# Antibody variants against a Brevibacillus gp18 domain

The target is the cyanophage baseplate Pam3 plug gp18 domain-containing protein from Brevibacillus, possibly a single domain of it. The antibody Fv covers its N-terminal strand, hydrophobic side chains on nearby strands, a leucine-asparagine-glycine loop and a second loop bearing a tyrosine.

Target sequence: MATIILPIMPSMNQNFTCTLPVGSQNITLAFSLTYNTPGEYWYMSITDHETGKMLVDAIPLLPSEYPAANLLDSHSYLKIGKAVIVSLNGDNSMPTFDSLGKEHLVVWSDDIE

Starting Fv: VH: EVQLVQSGAEVKKPGSSVKVSCKASGGFDEHDEFSWVRQAPGQGLEWMGAIATWTGYTNYAQKFQGRVTITADESTSTAYMELSSLRSEDTAVYYCARGTVVKYQLEYWGQGTLVTVSS VL: NFMLTQPHSVSESPGKTVTISCTRSSGKSINKNVQWYQQRPGSAPTTVIYEGDKRHSGVPDRFSGSIDSSSNSASLTISGLKTEDEADYYCQSHGDRWRIKIFGGGTKLTVL

Computed backbone of the complex, before any changes:
Amino acid sequence: MATIILPIMPSMNQNFTCTLPVGSQNITLAFSLTYNTPGEYWYMSITDHETGKMLVDAIPLLPSEYPAANLLDSHSYLKIGKAVIVSLNGDNSMPTFDSLGKEHLVVWSDDIE
Amino acid sequence: EVQLVQSGAEVKKPGSSVKVSCKASGGFDEHDEFSWVRQAPGQGLEWMGAIATWTGYTNYAQKFQGRVTITADESTSTAYMELSSLRSEDTAVYYCARGTVVKYQLEYWGQGTLVTVSS
Amino acid sequence: NFMLTQPHSVSESPGKTVTISCTRSSGKSINKNVQWYQQRPGSAPTTVIYEGDKRHSGVPDRFSGSIDSSSNSASLTISGLKTEDEADYYCQSHGDRWRIKIFGGGTKLTVL
């Protein structure tokens, strides 16, 4: 099982790539994070880095309680792993502009089950 | 193998402070969270607080808020717990325990440090 | 005030089965964030069960954990009791916030 904290910083529009072990192979994903200032929330899109194909379009980064809800649950057919929000203080608060990458982390895991 | 080695026993006077160390012999891992748990003689386990060592983020039990400070030094792979304004009821064995920020168990424990508070 | 209540002591004969309960007080419902630790005299605690029902590495399969939502409790069950199982057992879960940890009061298991 592999677990990776995504390299996020509190910046309005950020992009980065990660190569993630999924099953017996690696996949390279491009992550795009944007803060919706009027709505006061973050959202994330995921693109296959090698093909350029959009895999996940603008999912909101919502908090969850244990067991942490998989942000990619509706995209499980893509076999790109799980993503969850982890709060370092352990509350169920919304990630703010300043808290993402600090008090709120986006954690990826290949633990599909 | 992961080993947590704590500093030696201490005898303290009421009103003073104590700082206990916990060295991770294999170094800190990514996403480590170190907890401090105490046990008074003949009593149960009591969680005091924890630090996510790679960020420095801390959480404290309300009972100890204001008296406990938990820190970590990544260069020496050592976590610290400082308890101030000591009282006789703070006499206990103090354990450090290692987990991760993404799991909830305290998987590895130090040997414990006896702190005795007496006049 | 979130508390985990355990019986103070339990006893049973070798070869029998014992169940130790851990009941969460008011507030949040119990969930799979429940760990069980064994502590022998003079030693640090060691993990037996984590995440409600998962055995830690090296723990015999006669140790099992469960969650009962209807009674808001977790249980540690030890079958085929051996004299070496005599120890203190603590449950641990979360407090008001997920990062805050709380322990039950502990249960002394006597095997006679």

All structures and effects on binding described here are computed predictions, not measurements. Antibody residues are marked HC (heavy chain) or LC (light chain) and numbered sequentially along each chain; unmarked residues belong to the target. Each trial is built on and compared with the reference, the best design up to that point.

## The rim of the Leu88–Gly90 loop

Trial 1, HC V101E, is predicted to weaken binding. HC Val101 rests against Leu88 in the reference. The variant cannot be placed reliably, but a carboxylate would plausibly be a poor neighbour for leucine.

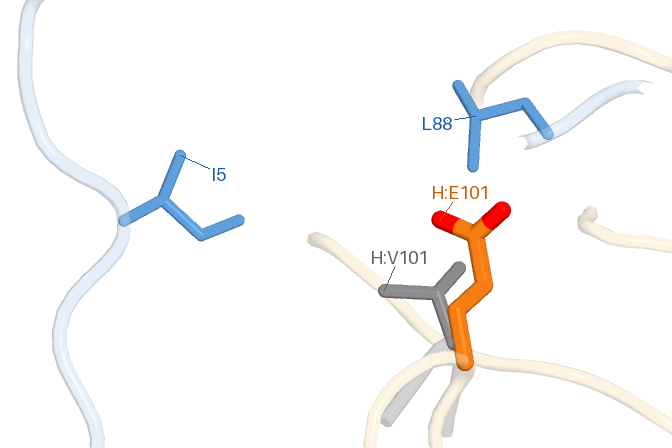
HC V101E, with the old side chain in gray, the new one in orange, and target residues Ile5 and Leu88 in blue. Only one of the repeated predictions is pictured each time, with dashes for its possible hydrogen bonds; the text counts only contacts that most of the models share.

In trial 2, HC Y57F ranks about level with the reference and is not kept. HC Tyr57 lies against Leu88, Asn89 and Glu103. Its hydroxyl appears to matter little, though the variant's binding geometry is uncertain.

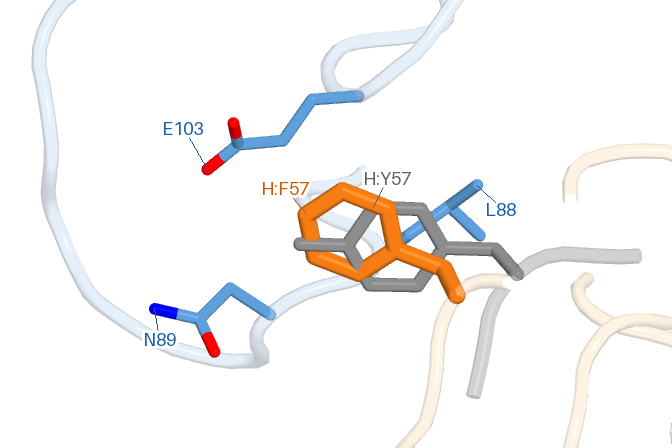
HC Y57F beside target Leu88, Asn89 and Glu103.

Trial 3, LC R99H, gives a poorer predicted binder. LC Arg99 runs along Leu88, Asn89 and Gly90. Histidine may lack the reach to do the same, but there is no dependable structure to confirm this.

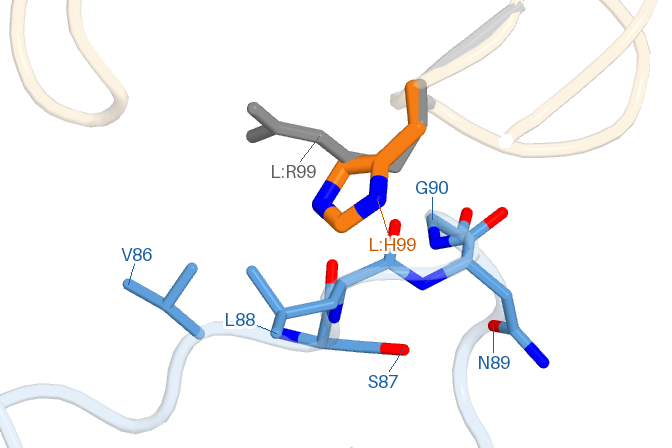
LC R99H, overlaid on the reference pose, with target Val86 through Gly90.

## The N-terminal strand

HC H31D, in trial 4, is expected to enhance affinity greatly and becomes the reference. HC His31 leans on Ile5, whereas the aspartate sits against Thr3. HC Glu30 now meets Ile5, and HC Lys103 reaches Met1. A short hydrogen-bond acceptor probably suits the threonine and may leave its neighbours room to settle along the strand.

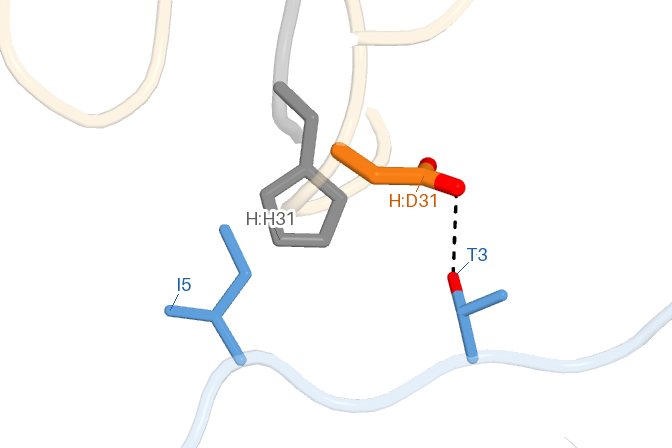
HC H31D with target Thr3 and Ile5.

## The backbone of Leu88 and Asn89

With HC N59I, trial 5 ranks far worse. HC Asn59 hydrogen-bonds to the Leu88 backbone. No trustworthy pose emerges for the variant, but an isoleucine side chain cannot make that bond, a likely cause of the drop.

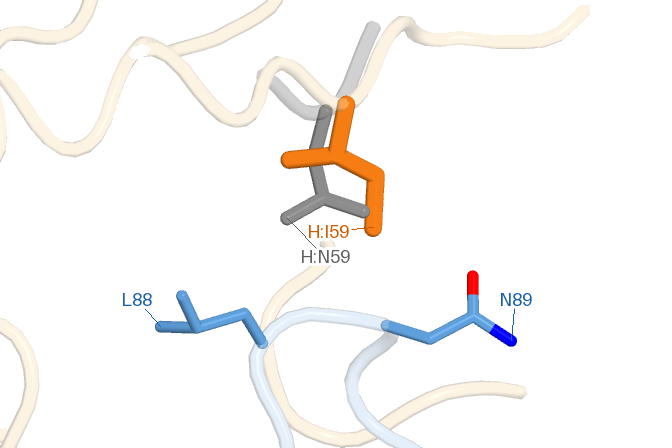
HC N59I near target Leu88 and Asn89.

Trial 6 pairs HC N59Y with LC K32M and comes out behind in the prediction. HC Tyr59 only grazes Leu88, without the backbone bond. LC Met32 brushes Tyr66, where the lysine has no consistent contact, and LC Arg99 loses Asn89. The missing bond fits trial 5, although the two mutations cannot be judged separately.

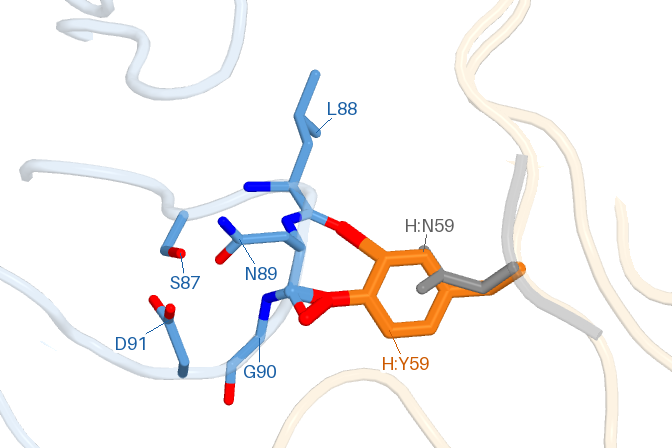
HC N59Y with target Ser87 through Asp91.

Trial 7, LC R97N, is predicted to strengthen binding and is carried forward. The asparagine keeps the arginine's hydrogen bond to the Asn89 backbone but gives up its contact with Gly90. LC Arg99 also leaves Gly90, while LC Trp98 gains Ser87. A shorter, less flexible side chain may make the same bond at a lower cost in mobility.

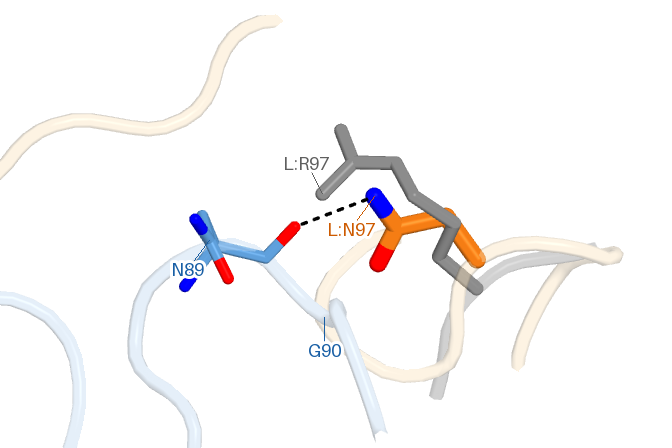
LC R97N beside target Asn89 and Gly90.

## Thr3 and Ile5

In trial 8, HC E30Y is expected to reduce affinity sharply. HC Glu30 both touches Ile5 and hydrogen-bonds to its backbone; tyrosine keeps only the touch. HC Lys103 also loses Met1, and LC Trp98 loses Ser87. Ring packing seems a poor substitute for the polar link to the strand.

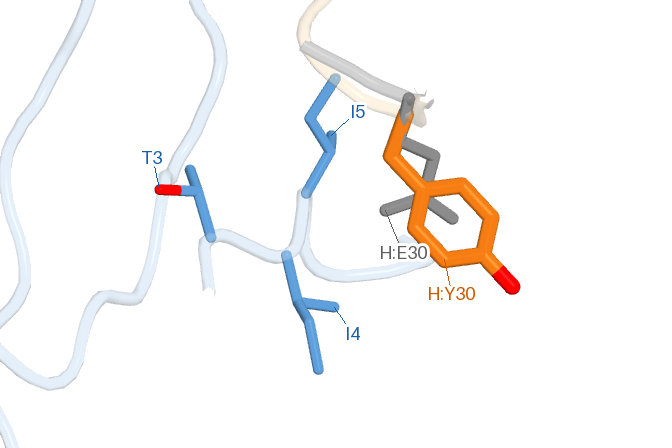
HC E30Y along target Thr3, Ile4 and Ile5.

Trial 9 combines HC D31L and LC N31W, and ranks worse. HC Asp31 hydrogen-bonds to Thr3 in the reference, and leucine trades that bond for wider packing across Thr3, Ile5 and Val107. LC Trp31 meets Tyr66 as the asparagine does. Light-chain contacts around Gly90 rearrange, and HC Thr55 leaves Leu105. The lost bond may outweigh the added packing, but either mutation could be responsible.

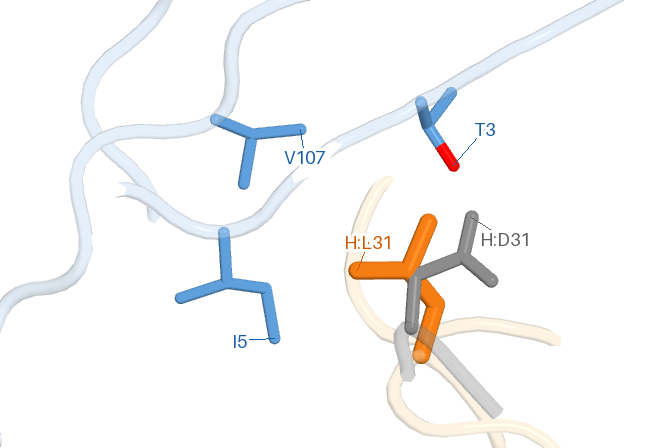
HC D31L with target Thr3, Ile5 and Val107.

## Asn89 and the Tyr66 loop

LC N97Y makes trial 10 a much poorer predicted binder. The bond from LC Asn97 to the Asn89 backbone disappears, the tyrosine finds no stable partner, and HC Thr55 parts from Leu105. Since arginine and asparagine both make this bond, it is probably the position's main contribution.

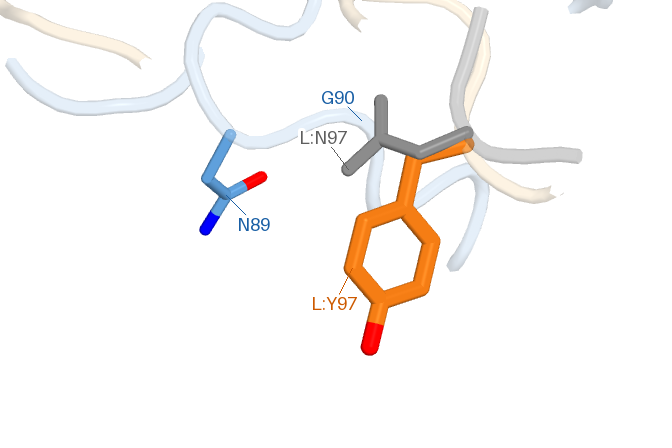
LC N97Y near target Asn89 and Gly90.

Trial 11, HC Y57R with HC Y104F, comes out far behind in the prediction. Where HC Tyr57 simply lies against Leu88 and Asn89, arginine hydrogen-bonds to the Leu88 backbone and to Asn89. HC Phe104 stays on Tyr66 but loses the tyrosine's bond to the Ala68 backbone. Among other shifts, LC Trp98 gains a backbone bond to Gly90 and LC Arg99 loses Asn89. The cost could lie in the missing hydroxyl, the added charge or both.

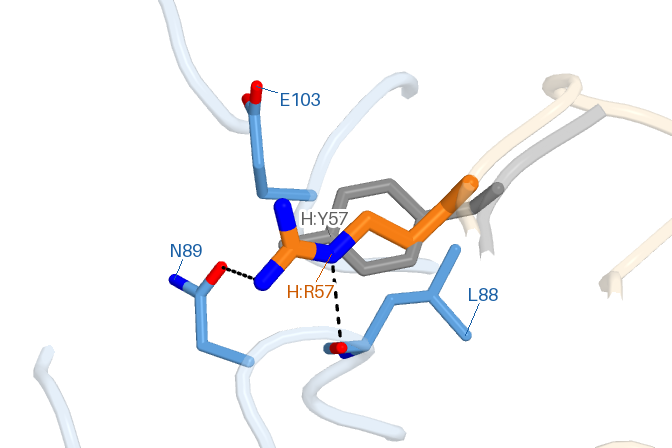
HC Y57R beside target Leu88, Asn89 and Glu103.

## From the N-terminal strand across to Gly90

Trial 12, HC D31Y, is predicted to weaken binding substantially. In place of the aspartate's bond to Thr3, tyrosine bonds to the backbone of Thr3 and Ile5 and lies against both. LC Arg99 gains Gly90, but HC Lys103 loses Met1 and HC Thr55 loses Leu105. The tyrosine's own contacts do not explain the result. Its bulk may displace neighbours, which would also fit the histidine and leucine variants.

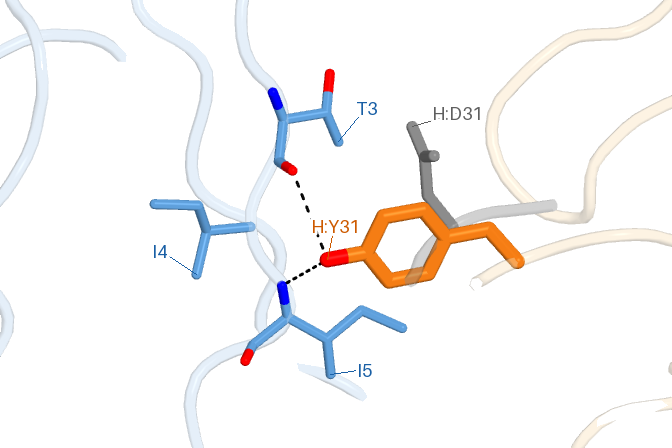
HC D31Y along target Thr3, Ile4 and Ile5.

Trial 13 joins HC W54Y with HC Y57H and ranks better, so both enter the reference. HC Tyr54 keeps the tryptophan's contact with Ile5. HC His57 stays against Leu88 and adds hydrogen bonds to its backbone and to Asn89. LC Lys32 now engages Tyr66, partly through a backbone hydrogen bond, and LC Asn97 reaches Gly90, while contacts with Val86, Ser87 and Leu105 lapse. Histidine may suit the loop as a compact polar ring. However, arginine makes the same bonds in trial 11, and neither mutation here is tested alone.

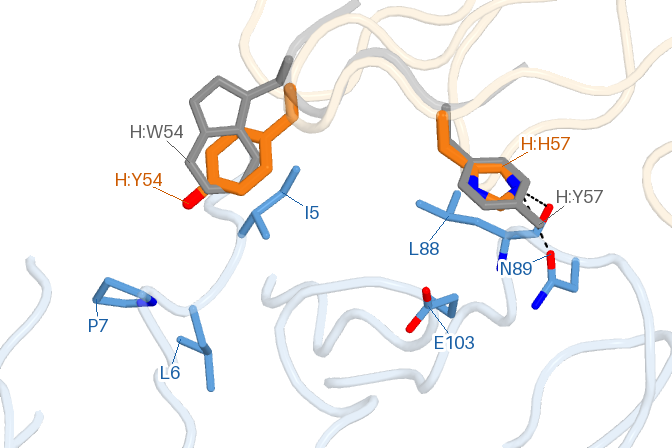
HC Y57H and HC W54Y with target Ile5 through Pro7, Leu88, Asn89 and Glu103.

In trial 14, LC R99Y is expected to reduce affinity greatly. LC Arg99 touches Leu88 and Gly90, whereas tyrosine touches Asn89 and Gly90. HC Val101 regains Val86, but HC His57 loses its bond to Asn89 and LC Lys32 releases Tyr66. Together with trial 3, this suggests that rings fit here less well than a long, flexible, positively charged side chain.

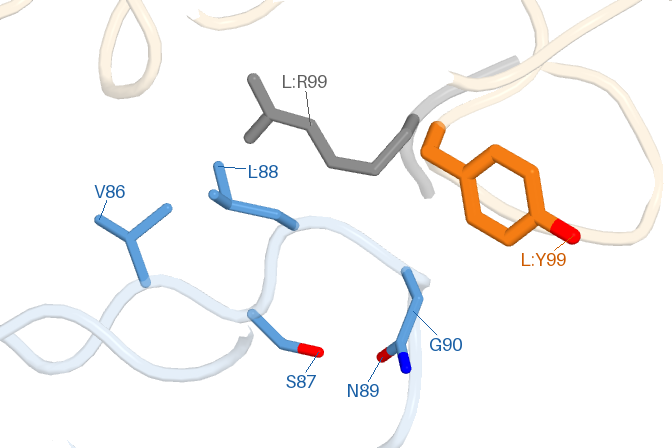
LC R99Y with target Val86 through Gly90.

## The whole interface

The best design is that of trial 13, carrying HC H31D, HC W54Y, HC Y57H and LC R97N. It ranks far better than the start, and its interface is predicted with confidence.

Final Fv: VH: EVQLVQSGAEVKKPGSSVKVSCKASGGFDEDDEFSWVRQAPGQGLEWMGAIATYTGHTNYAQKFQGRVTITADESTSTAYMELSSLRSEDTAVYYCARGTVVKYQLEYWGQGTLVTVSS VL: NFMLTQPHSVSESPGKTVTISCTRSSGKSINKNVQWYQQRPGSAPTTVIYEGDKRHSGVPDRFSGSIDSSSNSASLTISGLKTEDEADYYCQSHGDNWRIKIFGGGTKLTVL

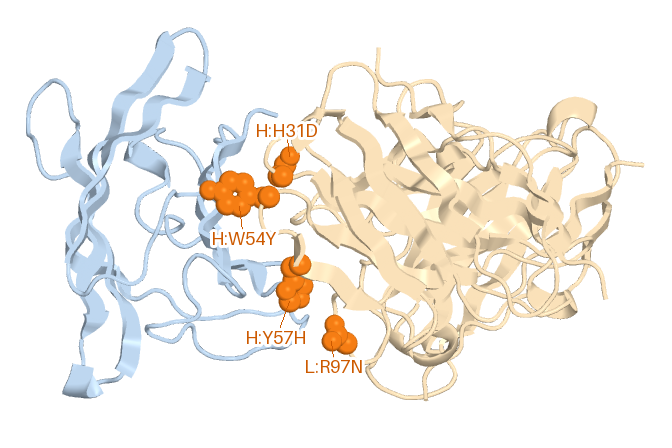
The final complex, with the target in pale blue, the antibody in pale orange and side chains that differ from the start as orange spheres.

Along the N-terminal strand, the predictions favor acidic hydrogen-bonding side chains: HC Glu30 at the Ile5 backbone and the short HC Asp31 at Thr3. At the Leu88–Gly90 loop, they favor compact polar residues that reach the backbone, namely HC Asn59 and LC Asn97, with LC Arg99 alongside. HC His57 is supported only in combination with HC Tyr54.

Modelled packing completes the site, with HC Val101 on Leu88, HC Val102 on Val107, and HC Tyr104 and LC Trp98 on Tyr66. The predictions argue against a negative charge at HC 101, rings at HC 30, HC 31, LC 97 or LC 99, and giving up the hydrogen bond at HC 59. A bulkier side chain that touches more of this target can still be a poorer predicted choice than a small polar one.